The target is a chromate resistance protein ChrB domain-containing protein from Actinomycetes, and the sequence shown may be a single domain of it.

Target sequence: MLWVTRPRLHLDRVASPWLVDRFVDVDAKFDFVDEGEDVPADAIALTIPGAELGPLDADGSTFRKILRKYSLTDPVLAKMADCVEAGIAISLQKDLPRSSQKDLPQLSEDLLQHAASLAFFAEGMAVLYPDDHENLRQSFPFYDALYISMWANYGEGAPGFPEHPRKRIDQIQEARDWTAFFGKK

Its binding site combines a hydrophobic helical face (I88, A89, L92), a basic segment (R6, R8, R13), a loop running from nonpolar P55 and L56 to acidic D57 and D59, and a loop bearing L96, S100 and K102.

Starting 68-residue minibinder: SRERAEELLKRLEELAAKGKKLTEEERIEFKETFMDLYYMEGLTKEEKERIFELMYQVAADLGIDLPF

The predicted pose of the binder on its target:
């Protein structure tokens, strides 16, 4: 399936394609439409205003909307959604006076560190890879590594999503020798 | 409070209406006001939708890429 988002990728517009590619659509292909361009009739819009899987709003980030729509109940993915949303907040307020910045009271300090790292890397990756296709290709291993690490620290078992198309889930699961790598918590 | 929420919503509307005419100080105030409302309890679904609409409008007016 073709999935399309806005160009000049940042944060949710990288994390959401990663989620689609790894957990939703084994045949996912990505492209980008500028403001005022039409979304192809056979494409699914990500993070485009007015779309079902639209940008952050009262119902959450695009990442969280994907979790809900496709019934992805993995507790690590839920924590990644929290990190994406907190990372958006960090990105929005980072140039405000420190006295005006809001605390993010709904996340543990560890998850706030992941959120800040996601925001930091997304900014740097956009500069490093101005080609959005390259940005996605180079960014996905970082999200894979985050998922693996979060499983080692926050997971309660192997993900069991028999209904998920698996482009890379088996590869992620095969790479998860986290008992030998991190030890079980 | 409800009264604080209505005050902030009104201010957010006023700032967004300036669009490209927002000063740097007003851009900061817009972000501060948005963040206050974003984390505020007791907003209706319609009010939450409205604050995001205003953010997207301002971003478009100023040519700002959003992280969402």
């Amino acid at each position: 399936m073709l999935w399309v988002t806005r160009p000049r990728l940042h944060l949710d517009r990288v994390a959401s394609p990663w989620l689609v590619d790894r957990f939703v659509d084994v045949d996912a292909k990505f492209d980008f439409v500028d403001e005022g361009e039409d979304v192809p009739a056979d494409a699914i819009a990500l993070t485009i205003p007015g779309a079902e899987l639209g940008p952050l709003d009262a119902d959450g980030s695009t990442f969280r909307k994907i979790l809900r729509k496709y019934s992805l109940t993995d507790p690590v993915l839920a924590k990644m959604a929290d990190c994406v949303e907190a990372g958006i907040a960090i990105s929005l307020q980072k140039d405000l006076p420190r006295s005006s910045q809001k605390d993010l009271p709904q996340l543990s300090e560890d998850l706030l560190q992941h959120a800040a790292s996601l925001a930091f890397f997304a900014e740097g990756m956009a500069v490093l890879y101005p080609d959005d296709h390259e940005n996605l290709r180079q960014s996905f291993p970082f999200y894979d590594a985050l998922y693996i690490s979060m499983w080692a620290n926050y997971g309660e078992g192997a993900p069991g999503f028999p209904e998920h198309p698996r482009k890379r889930i088996d590869q992620i699961q095969e790479a998860r020798d986290w008992t030998a790598f991190f030890g079980k918590k | 409070s409800r009264e604080r929420a209505e005050e902030l919503l009104k201010r957010l509307e006023e700032l967004a209406a300036k669009g490209k005419k927002l000063t740097e100080e007003e851009r900061i105030e817009f972000k501060e006001t948005f963040m206050d409302l974003y984390y505020m309890e007791g907003l209706t679904k319609e009010e939450k939708e409205r604050i995001f609409e205003l953010m997207y409008q301002v971003a478009a007016d100023l040519g700002i890429d959003l992280p969402f």

The binder's helix 2 lies against the hydrophobic face and the target's K102 loop, helix 3 follows the acidic loop, and the C-terminal tail reaches the basic segment. All structures and binding outcomes here are computed predictions, not assay results. Each step modifies the best design so far, called the parent.

## Step 1: positions 32, 55 and 56

Relative to the parent, E32→R/M55→E/Y56→E is predicted to disfavor complex formation. In the parent, binder E32 hydrogen-bonds to target S100, M55 grazes target L92, and Y56 rests on target P55 while bonding to the backbone of target L56. The variant cannot be placed reliably, so its contacts are unknown. Charges beside nonpolar surfaces may be costly, but no single swap can be blamed. The parent stays.

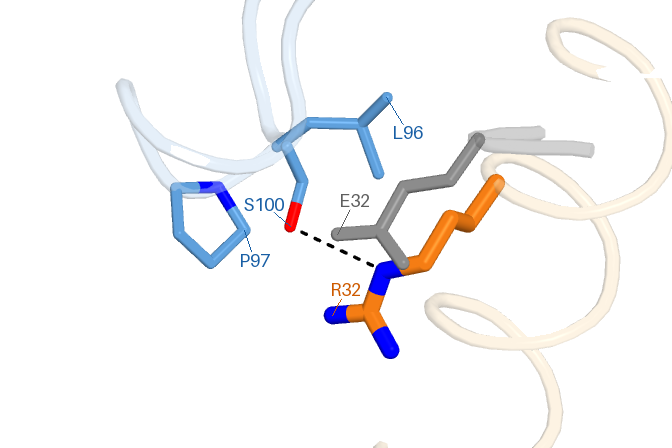
E32→R with target L96, P97 and S100; close-ups show the old side chain in gray, the new one in orange and target residues in blue. Each close-up shows one of several predicted models, with close polar atoms joined by dashes; some don't hold up in repeat predictions, and the text doesn't count them.

## Step 2: position 52

Predicted affinity with F52→S shows little departure from the parent. The phenylalanine in helix 3 lies against target L56 and D57, whereas serine meets target P49 and P55. Helix 2 adjusts as well, with binder I28 reaching target P97 and F34 reaching target L92. These contacts may offset the loss of the ring. The swap is not kept.

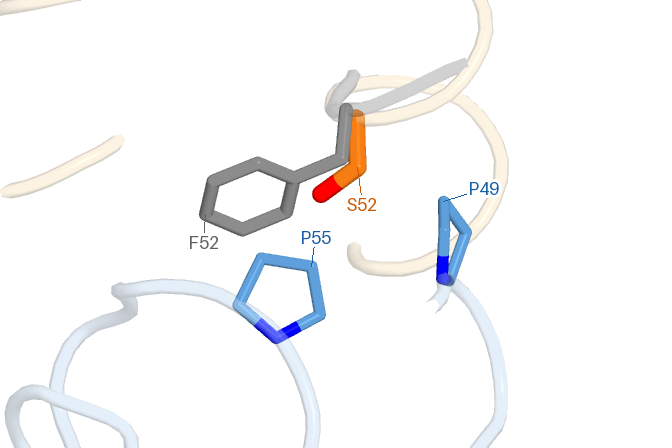
F52→S with target P49 and P55, the old binder overlaid on the new pose.

## Step 3: positions 31, 65 and 68

Judged against the parent, K31→G/D65→N/F68→I confers essentially no change in modelled binding. Glycine in helix 2 gives up the lysine's hydrogen bond to the backbone of target L92. In the tail, N65 trades a salt bridge with target R8 for a bond to the backbone of target L9, while I68 leaves target L56 and L92 but adds a backbone bond to target R13. Gains and losses may cancel, and none of the swaps is retained.

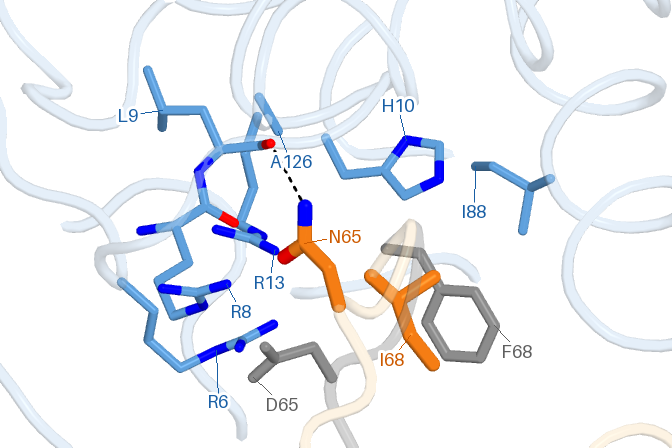
F68→I and D65→N with target R6, R8, L9, H10, R13 and I88.

## Step 4: position 35

Predicted engagement of the target wanes with M35→W. The methionine projects from helix 2 onto target A89, L92 and Q93, but the tryptophan variant has no dependable bound arrangement. Its fused rings may be too bulky for this patch. Methionine stays.

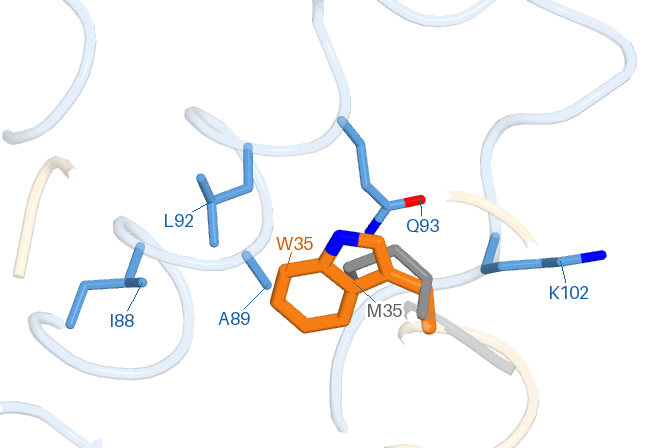
M35→W with target I88, A89, L92, Q93 and K102.

## Step 5: positions 6, 35 and 49

The E6→K/M35→F/E49→D variant shows better predicted binding and becomes the parent. Like methionine, binder F35 covers target A89, L92 and Q93, suggesting that a single ring fits where tryptophan may not. Binder D49, unlike the uninvolved glutamate, hydrogen-bonds to the backbone of target A58, although it approaches the like charge of target D57. Position 6 in helix 1 makes no lasting contact in either form. The swaps' individual contributions are unresolved.

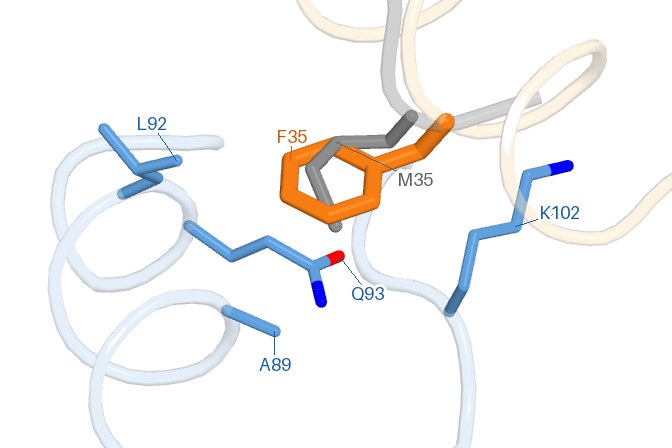
M35→F with target A89, L92, Q93 and K102.

## Step 6: position 52

By the model's reckoning, the F52→I variant is a weaker binder than the parent. Both side chains touch target L56 and D57, so the contacts do not explain the decline. A simple need for an aromatic ring is unlikely, since serine is tolerated in step 2. Phenylalanine stays.

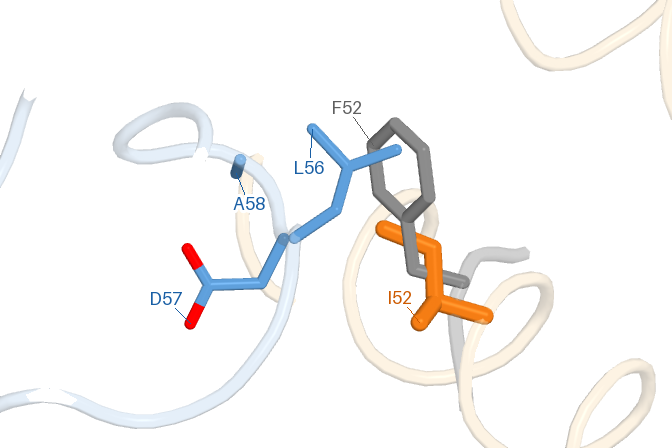
F52→I with target L56, D57 and A58.

## Step 7: position 55

Relative to the parent, M55→L is predicted to favor complex formation, and it is carried forward. Neither side chain steadily touches the target from this helix 3 position. Elsewhere, binder Y56 regains its bond to the backbone of target L56, F68 returns to target L92, and D49 withdraws from target D57 and A58. The less flexible leucine may act indirectly, by adjusting how the helix and tail sit.

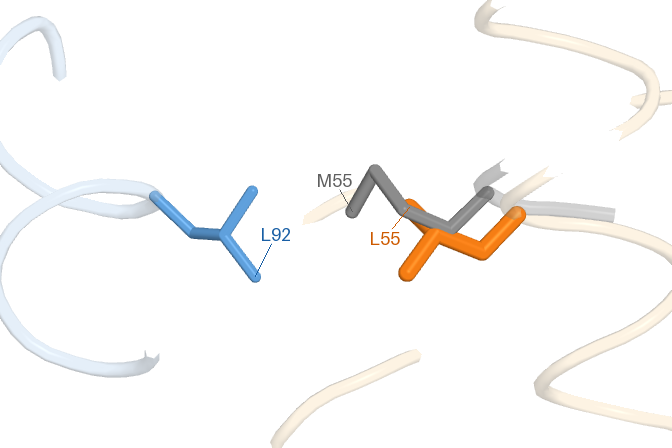
M55→L with target L92.

## Step 8: position 60

Predicted affinity with A60→I improves over the parent, and the swap is kept. Alanine makes no steady contact, whereas isoleucine reaches from helix 3 to target E35, plausibly against the nonpolar stem of that side chain. Binder Y56 also shifts its hydrogen bond from the backbone of target L56 to target R6, and D49 returns to the acidic loop. The gain may reflect both added reach and this rearrangement.

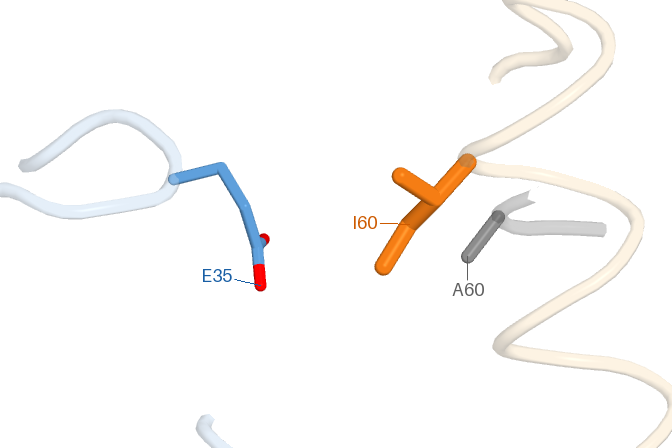
A60→I with target E35.

## Step 9: position 66

Judged against the parent, L66→W confers greatly diminished binding in the model. The tail keeps its backbone bond to target R13, and tryptophan adds contact with target L92. However, binder Y56 loses its bond to target R6, and D49 its bond to target A58. The large ring may shift the binder at a cost exceeding the value of its new contact. Leucine stays.

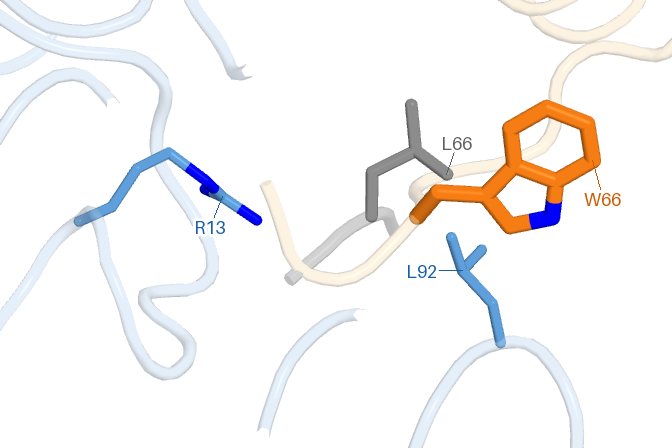
L66→W with target R13 and L92.

## Step 10: positions 48, 49 and 55

Computed engagement of the target falls sharply with K48→E/D49→E/L55→M. Binder E48 still touches target A58, but replaces a positive charge with a negative one near the acidic loop. Binder E49 loses the bond to the backbone of target A58, and M55 undoes the swap from step 7, giving up a faint contact with target L92. Repulsion and both reversions could contribute. The parent stays.

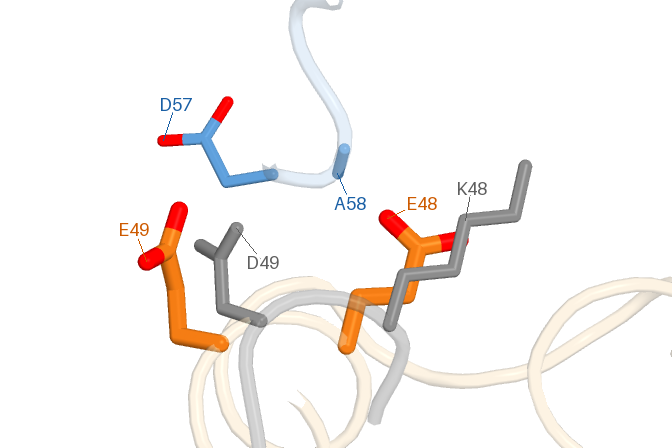
D49→E and K48→E with target D57 and A58.

## Step 11: position 36

The D36→W variant shows far poorer predicted binding and is dropped. Aspartate in helix 2 forms a salt bridge with target K102, whereas tryptophan only leans against that lysine. Binder Y56 also loses a hydrogen bond to target E35, and binder I60 leaves the same residue. Both the lost charge pair and the added bulk may matter.

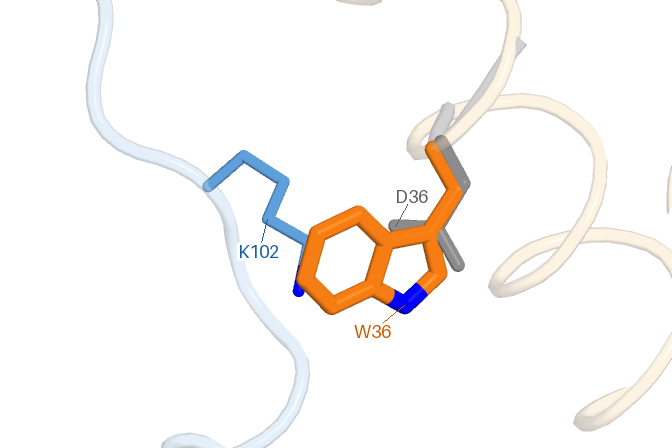
D36→W with target K102.

## Step 12: position 52

By the model's reckoning, F52→I on the current parent gives about as good a binder as that parent. Isoleucine again preserves the contacts with target L56 and D57. Binder L55 settles onto target L92, while Y56 loses its bond to target E35. The contrast with step 6 suggests that this swap's effect depends on the surrounding sequence. It is not adopted.

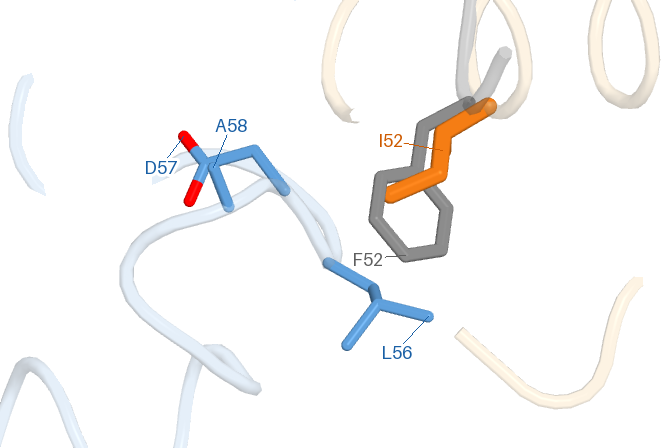
F52→I with target L56, D57 and A58.

## Step 13: positions 35, 60 and 67

Relative to the parent, F35→Q/I60→N/P67→I is predicted to strongly disfavor complex formation. In the parent, binder F35 covers the hydrophobic face, I60 meets target E35, and P67 nestles among target H10, L11, I88, S91 and L92. No reliable complex emerges for the variant. Making two nonpolar contacts polar while removing the tail's rigid proline could disturb all three regions, but the effects cannot be separated. The parent stays.

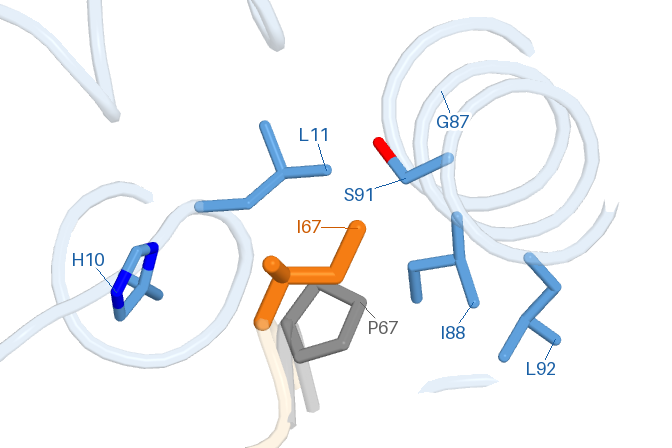
P67→I with target H10, L11, I88, S91 and L92.

## Step 14: position 68

Predicted engagement of the target wanes markedly with F68→H, which is discarded. Histidine keeps the terminal residue's backbone bond to target R6 and its contacts with target P55, L56 and I88, even adding target L92. Its more polar ring may suit these nonpolar neighbors poorly, consistent with the tolerance of isoleucine among the step 3 swaps. Binder Y56 also parts from target R6.

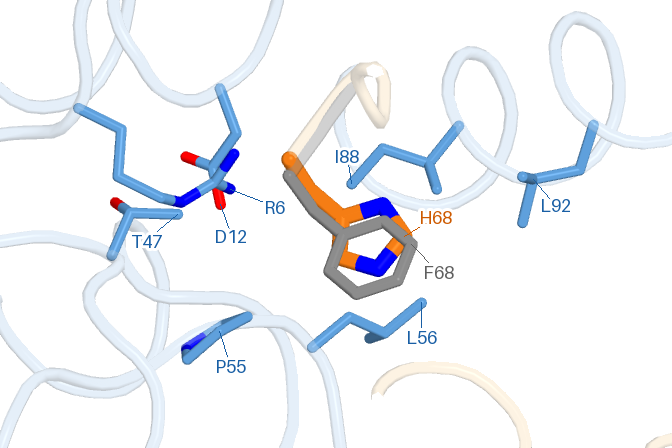
F68→H with target R6, P55, L56, I88 and L92.

## Step 15: position 67

Judged against the parent, P67→D confers diminished predicted binding. Proline touches target H10, L11, I88, S91 and L92, and its backbone bonds to that of target D12. Aspartate retains only target H10. A charged, more flexible residue probably fits this largely nonpolar pocket badly. Proline stays.

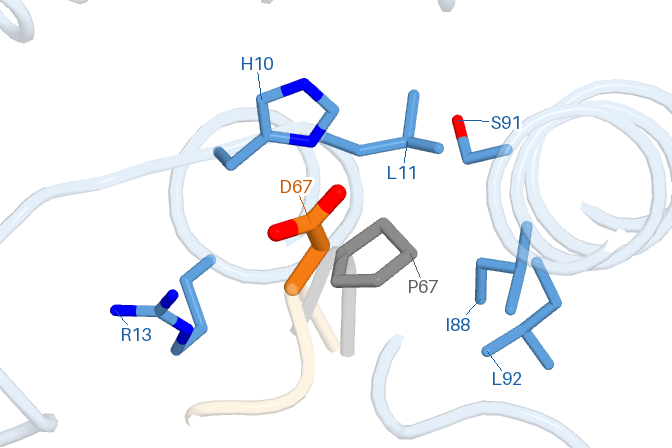
P67→D with target H10, L11, I88, S91 and L92.

## Step 16: position 65

Modelled engagement of the target intensifies with D65→N, and the swap is kept. Aspartate forms a salt bridge with target R8. Asparagine remains against that arginine and hydrogen-bonds to its backbone and to target R13. The amide can both donate and accept hydrogen bonds, which may outweigh the lost charge pair. In step 3, the accompanying swaps or the different parent may mask this benefit.

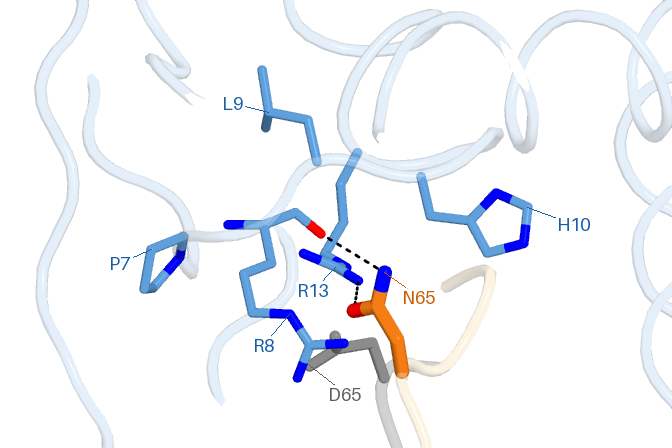
D65→N with target P7, R8, L9, H10 and R13.

## The resulting design

The best design carries E6→K/M35→F/E49→D/M55→L/A60→I/D65→N and is predicted to bind far better than the starting one, with a confidently modelled interface.

Final sequence: SRERAKELLKRLEELAAKGKKLTEEERIEFKETFFDLYYMEGLTKEEKDRIFELLYQVAIDLGINLPF

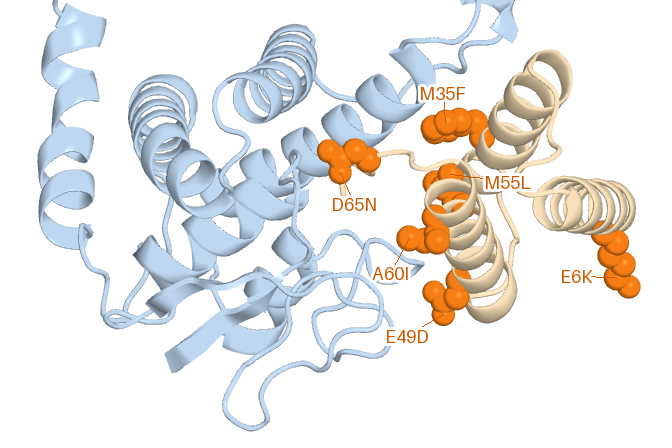
The final complex, with the target in pale blue, the binder in pale orange and side chains that differ from the start as orange spheres.

## What the target wants from a binder

On helix 2, the predictions favor a moderately sized hydrophobic residue, such as F35, on target A89 and L92, and an acidic D36 paired with target K102. On helix 3, they favor the aliphatic L55 and I60, the latter reaching target E35. The best design also retains binder K45, K48 and D49 along the acidic loop and Y56 bonded to target R6 and E35, though none is tested alone. Binder position 52 tolerates change in some backgrounds.

In the tail, the predictions favor an amide at 65 beside target R8 and R13, leucine at 66, proline at 67 in the pocket by target L11 and I88, and a nonpolar residue at 68. They argue against tryptophan at binder positions 35, 36 or 66, aspartate at 67 and histidine at 68. Added glutamates on helix 3 also look unfavorable, although that evidence comes only from combined swaps.